# Mutating a minibinder against ORF17

The target was the bacterial protein ORF17: MKKIYSYPSILTKENDGITVTFPNFKGCISCGYTFEEAIKNGKQALGLHINGLIEDNEVLSDPKEIKNIKLYENQKIEFIEVEIEE

The starting minibinder: QEDFPAKAPKFASFFAKSKKARKIVEKFAKIEGENEEEFVDDLYEVFKKENDDVDKEDVYKFAKIVLRNLQ

This is the structural model for those sequences.
């Protein structure tokens, strides 16, 4: 059975690219040269991270509420969806 | 030679598959204070052990991003 997970990501514009981080998953990080590439890479990273947690029988945290996410001027939020086979 | 943004998908994939790397991040998420060098060294040893092509400079960049997001 397939299940869809959606988590907020933070896109950070830096001098040499865009970094993607996830408030819910501190080690789930990716990058790209453009926002589109960073989002694509971030989706792959999120899917792998969630699969790893499920394989380890760990609890997935609920998506963090946007009001609890502090953003700086070079950042924006992008919700990223992944489909996981369970 | 590729710079870090081009290498990031490989780092993300390896990190996601490594329970040891996740446990290192969890360990340092509970610790306050200056522990950057220890975190980087621990993470680099895990990456190097499982990957021949890991550049320590890239691990430093990855680790600094993680540490900023722990706070």
């Amino acid at each position: 059975m397939k299940k869809i997970y959606s988590y907020p990501s933070i896109l950070t514009k830096e001098n040499d690219g865009i970094t993607v981080t996830f408030p819910n998953f501190k080690g789930c990080i990716s990058c790209g040269y453009t926002f589109e590439e960073a989002i694509k890479n971030g989706k792959q990273a999120l899917g792998l991270h969630i699969n790893g947690l499920i394989e380890d029988n760990e609890v997935l945290s609920d998506p963090k509420e946007i009001k609890n996410i502090k953003l700086y001027e070079n950042q924006k939020i992008e919700f990223i969806e992944v489909e996981i086979e369970e | 030679q590729e710079d870090f943004p081009a290498k990031a998908p490989k780092f993300a994939s390896f990190f996601a598959k490594s329970k040891k790397a996740r446990k290192i991040v969890e360990k340092f998420a509970k610790i306050e204070g200056e522990n950057e060098e220890e975190f980087v060294d621990d993470l680099y040893e895990v990456f190097k052990k499982e990957n021949d092509d890991v550049d320590k400079e890239d691990v430093y960049k990855f680790a600094k991003i993680v540490l900023r997001n722990l706070q």

All structures, and all verdicts on whether a mutation strengthened, weakened or preserved binding, were computed rather than measured.

## The start of helix 1

The first step was P5M, in the binder's helix 1, where Pro5 rested against the target's Tyr33. The predicted outcome was a large gain over the starting design. Met5 kept that contact and also reached the target's Asp16, Gly17 and Cys31, suggesting that a long, flexible side chain covered surface that proline could not. The binder's helix 4 gained contacts too. This variant became the parent, the design on which further mutations were made.

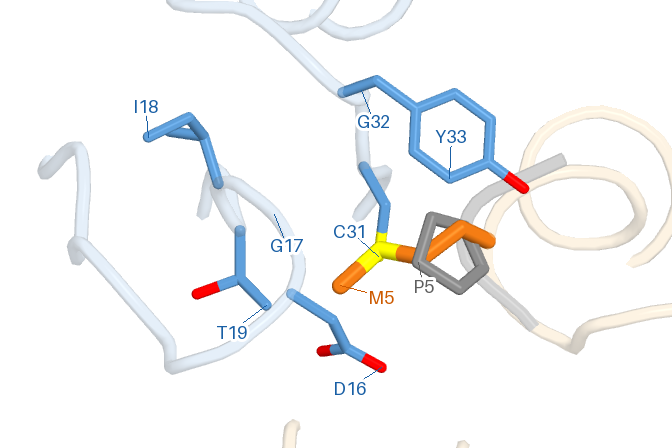
P5M, with the old side chain in gray, the new one in orange and target residues in blue, including Asp16, Gly17, Cys31 and Tyr33. The close-ups each come from a single predicted structure, whose polar contacts are dashed; the text counts only contacts that most of the models share.

Nearby, D3F replaced an aspartate that hydrogen-bonded to the target's Tyr33 while sitting close to the like charge of its Asp16. The variant was predicted to bind far more weakly than the parent. Phe3 found no stable contact, and the binder's Ala8 and Phe15 lost some packing. Relieving the repulsion apparently did not make up for these losses and the missing hydrogen bond.

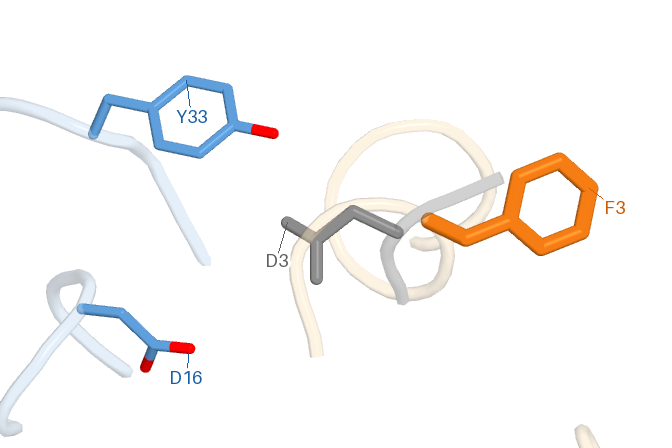
D3F beside the target's Asp16 and Tyr33.

## Contacts from helices 2 and 4

In helix 2, R22T changed an arginine that lay against the target's His49 and Leu53 and formed salt bridges with its Asp56 and Glu58. With R22T in place, modelled binding fell sharply. The variant could not be placed reliably on the target, so its contacts were unknown, but a short, neutral threonine could hardly have replaced those salt bridges.

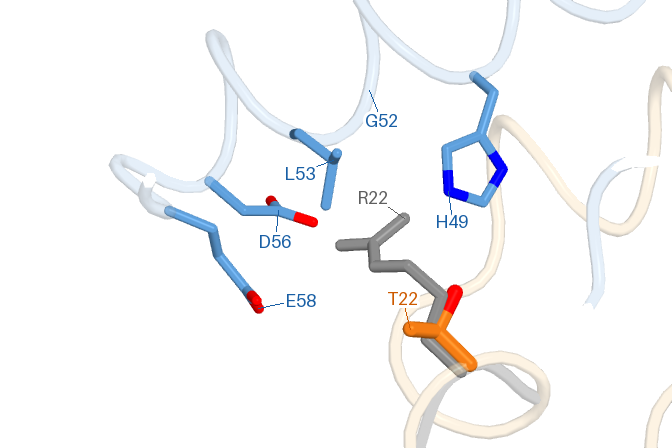
R22T laid onto the parent's pose, near the target's His49, Leu53, Asp56 and Glu58.

F62Y added a hydroxyl to a helix 4 ring that touched the target's Ile29. As a result, predicted affinity increased. Tyr62 stayed against Ile29 and formed a hydrogen bond to the backbone of the target's Gly27, the likely source of the gain. F62Y joined P5M in the parent.

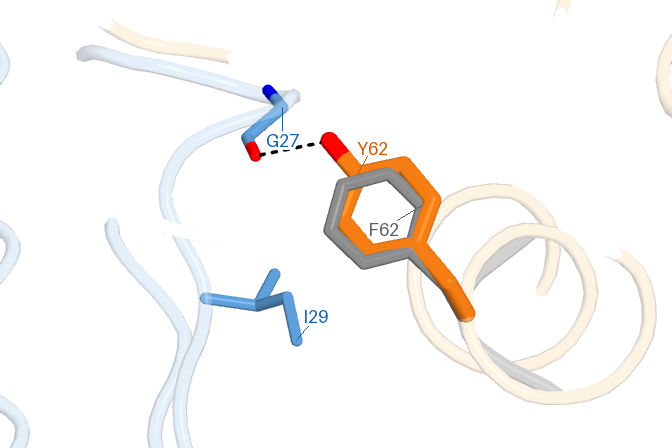
F62Y with the target's Gly27 and Ile29.

## Along helices 1 and 2

P9N altered a helix 1 proline that only grazed the target's Ser30 and Asn41. Binding was expected to drop far below the parent's. Asn9 settled against Asn41, but the binder's Ala8 lost touch with the target's Ser30, as did the binder's Val25 with the target's Gly27. Proline may have mattered more for shaping the backbone than for any contact of its own.

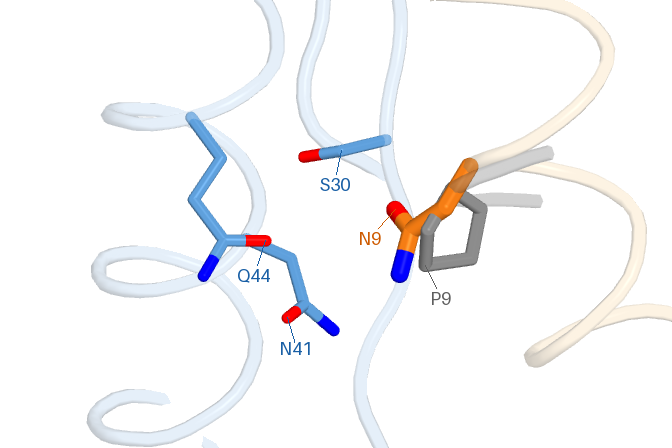
P9N near the target's Ser30, Asn41 and Gln44.

K19Y replaced a helix 2 lysine that leaned on the target's Asp56. Against the parent, the computed result was a large loss. Tyr19 touched both Asp56 and the neighboring Glu58, and the binder's Lys23 gained a salt bridge to the latter, so the contacts alone did not explain it. A positive charge may simply have suited this acidic patch better than a ring.

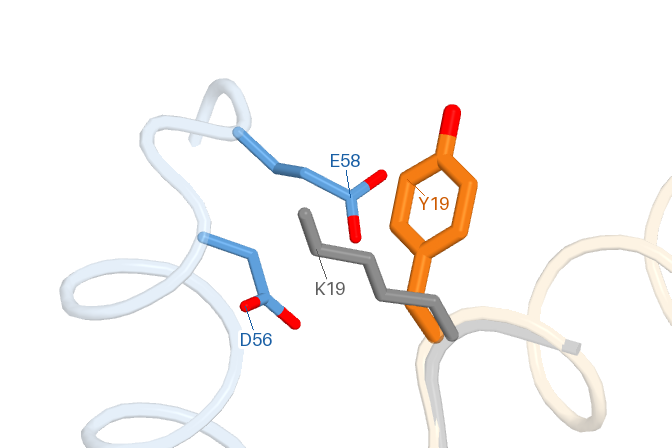
K19Y beside the target's Asp56 and Glu58.

At the tip of helix 1, E2I changed a glutamate whose backbone hydrogen-bonded to the target's Tyr33. This variant was predicted to lose affinity. Ile2 lay against the target's Asp16 and Gly17 instead, and the hydrogen bond was gone. Isoleucine has the same backbone groups, so the new side chain probably repositioned this end of the chain.

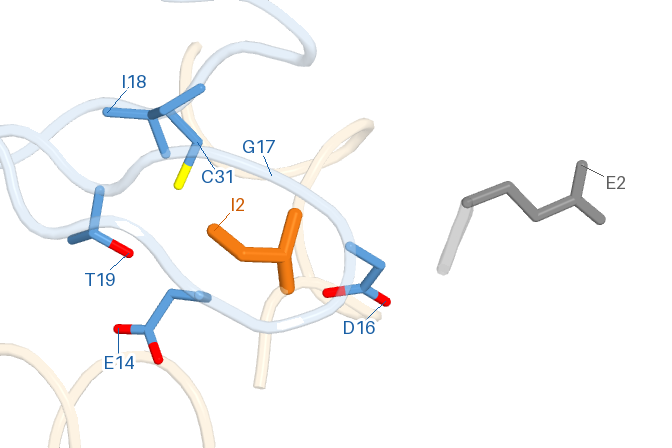
E2I, with the parent laid onto the new pose, near the target's Glu14, Asp16, Gly17 and Cys31.

Further along helix 1, F15N removed a ring that contacted the target's Gly27 and His49. With asparagine there, predicted binding fell steeply. Asn15 still touched Gly27 and even hydrogen-bonded to His49, but a small polar group seemed a poor substitute for a broad aromatic surface.

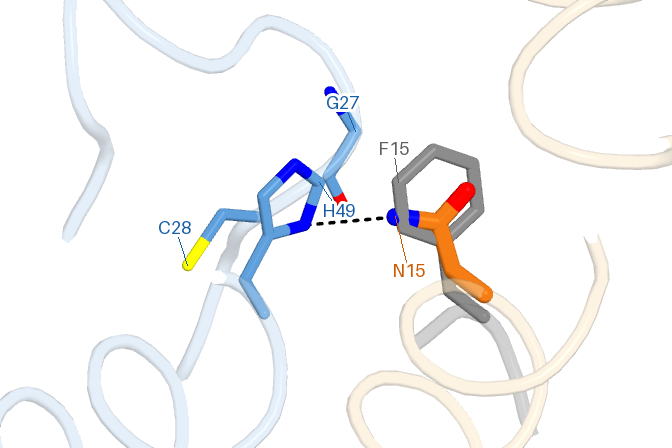
F15N with the target's Gly27, Cys28 and His49.

R22Q returned to the binder's Arg22, which in this parent touched the target's Leu53 and formed a salt bridge with its Asp56. Computed affinity decreased as a result. Gln22 met only the target's His49, and although the binder's Lys19 took up a salt bridge with Asp56, that evidently did not compensate. Both neutral replacements pointed to a need for arginine's charge and reach.

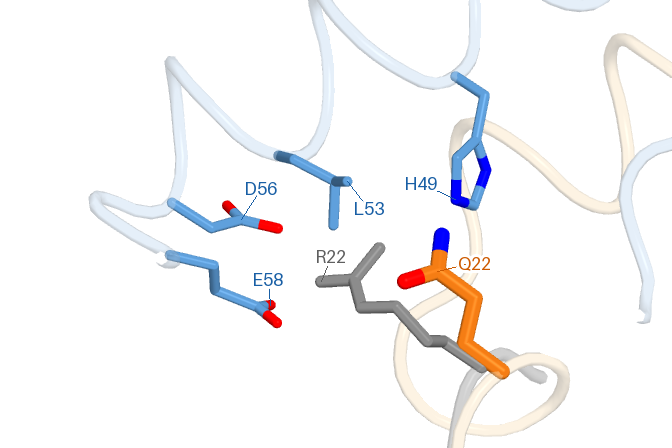
R22Q among the target's His49, Leu53, Asp56 and Glu58.

Also in helix 2, V25D swapped out a valine that sat against the target's Lys26 and Gly27. Relative to the parent, binding was expected to weaken greatly. Asp25 kept the Lys26 contact and hydrogen-bonded to the Gly27 backbone. Stripping water from a carboxylate is costly, and that bond probably could not repay it.

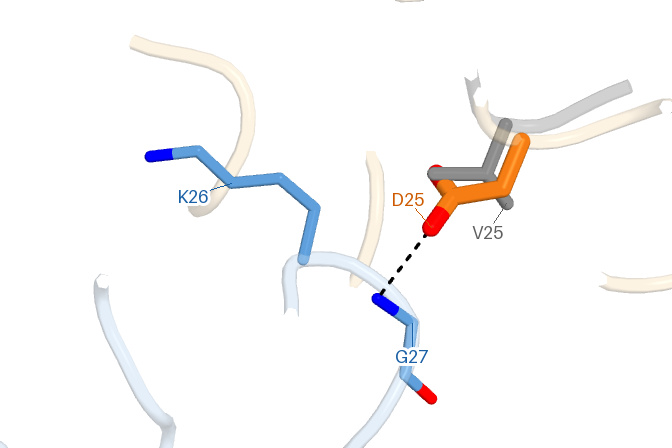
V25D beside the target's Lys26 and Gly27.

## The end of helix 4

N69Q lengthened a binder side chain that, in this parent, touched only the target's Thr21. The predicted outcome was a gain. Gln69 kept that contact, reached the target's Lys26 and hydrogen-bonded to the backbones of its Phe22 and Gly27. The extra methylene likely brought the amide within comfortable range of this loop. N69Q was carried forward with P5M+F62Y.

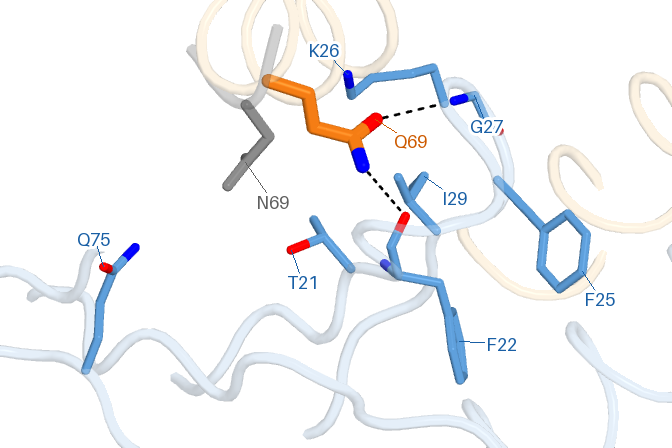
N69Q with the target's Thr21, Phe22, Lys26 and Gly27.

Next door, L70V shortened a leucine resting on the target's Lys26. The variant was predicted to lose much of the new parent's affinity. Val70 still touched Lys26, so the contacts offered no explanation. Valine's shorter reach or weaker preference for helices may have contributed.

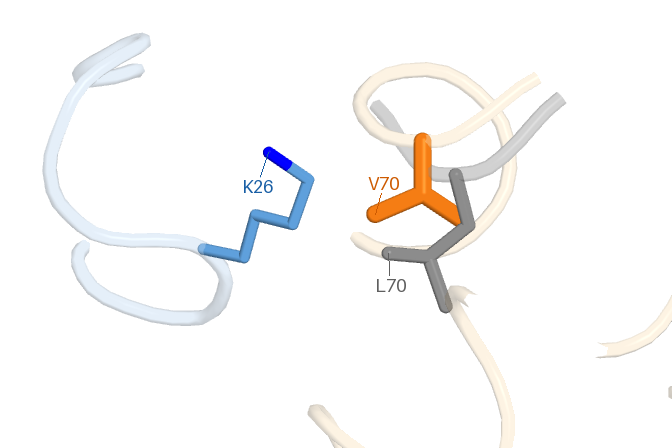
L70V beside the target's Lys26.

## The faces of helices 1 and 4

F15L revisited the binder's Phe15, now in contact with the target's Lys26, Gly27 and His49. With leucine in place, modelled binding fell a long way. Leu15 kept the latter two contacts but missed Lys26, suggesting that a hydrophobic side chain was not enough without the ring's size and flat shape.

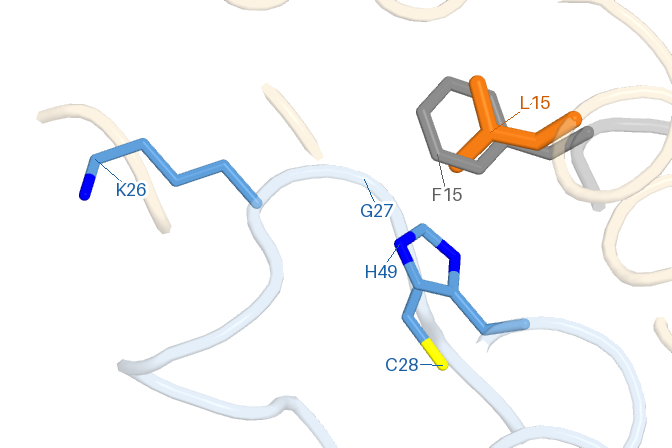
F15L near the target's Lys26, Gly27 and His49.

P9S put serine in place of the binder's Pro9, which brushed the target's Ser30 and Asn41. Predicted affinity decreased as a result. Ser9 made no lasting contact, and the binder's Ala8 again parted from Ser30, though that also happened with several unrelated mutations. As with asparagine, losing proline's backbone constraint was a plausible cause.

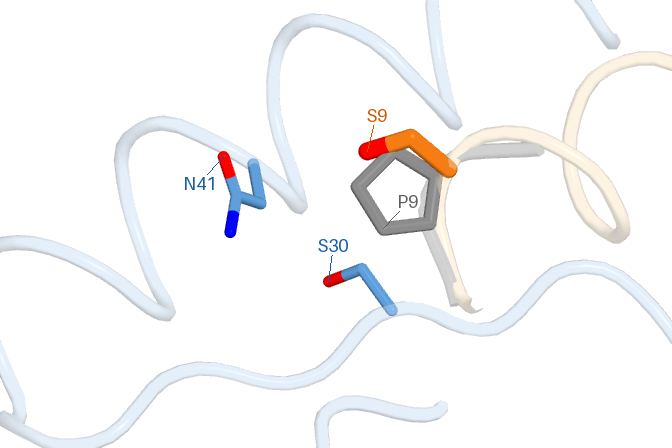
P9S with the target's Ser30 and Asn41.

In helix 4, Y62M replaced the tyrosine that touched the target's Ile29 and hydrogen-bonded to its Gly27 backbone. Binding was expected to end up far weaker than the parent's. Met62 retained the Ile29 contact but lost the bond, and the binder's Ala8 and Phe15 also shed contacts. Together with F62Y, this suggested that the site favored a hydroxyl held in position by a rigid ring.

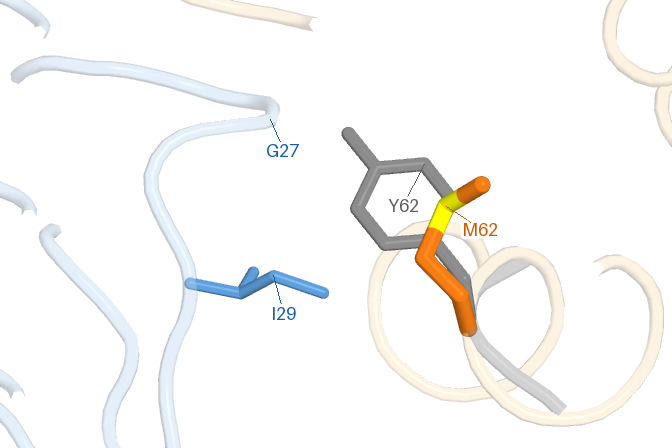
Y62M beside the target's Gly27 and Ile29.

F15A trimmed the binder's Phe15 to a methyl side chain, removing the ring that lay across the target's Lys26, Gly27 and His49. The computed outcome was a large loss against the parent. Ala15 scarcely reached Gly27 and missed the other two, consistent with asparagine and leucine also being too small to fill this space.

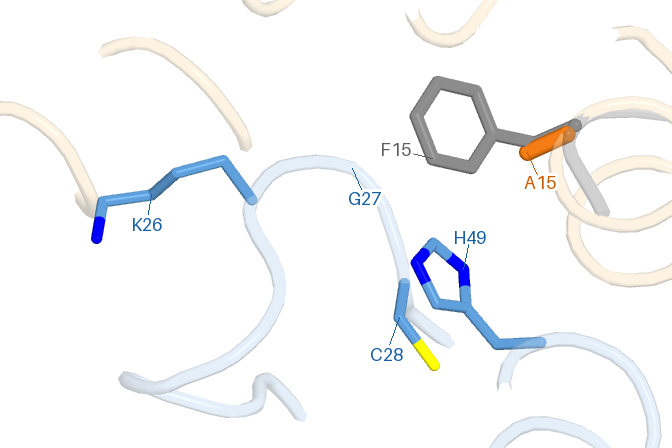
F15A near the target's Lys26, Gly27 and His49.

## What ORF17 wants from a binder

The best design carried P5M+F62Y+N69Q. It was predicted to bind far better than the starting design, with a confidently modelled interface.

Its sequence: QEDFMAKAPKFASFFAKSKKARKIVEKFAKIEGENEEEFVDDLYEVFKKENDDVDKEDVYKYAKIVLRQLQ

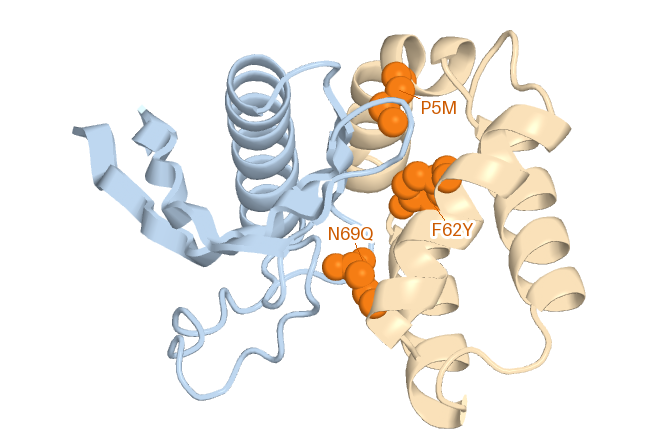
The final complex, with the target in pale blue, the binder in pale orange and the side chains changed by P5M+F62Y+N69Q as orange spheres.

The predictions favored side chains that kept an existing contact and reached for more. On the binder, that meant a long, flexible Met5 spanning the target's Asp16, Gly17, Cys31 and Tyr33. It also meant Tyr62 and Gln69, both hydrogen-bonding to the target's backbone at Gly27, with Gln69 reaching its Phe22 as well.

Around the target's Lys26 and Gly27, the models preferred nonpolar packing from the binder: a large aromatic Phe15, with Val25 and Leu70 alongside. Facing the target's Asp56, they preferred the positive charges of the binder's Lys19 and Arg22. They also favored keeping the binder's Glu2, Asp3 and Pro9, even though these touched little of the target.

The changes to avoid, by these predictions, were shrinking binder positions 15, 62 or 70, putting an acid at 25, neutralizing 19 or 22, and placing hydrophobic residues at 2 or 3. New hydrogen bonds went with predicted gains when the side chain kept its character, and with losses when a polar group displaced a nonpolar one.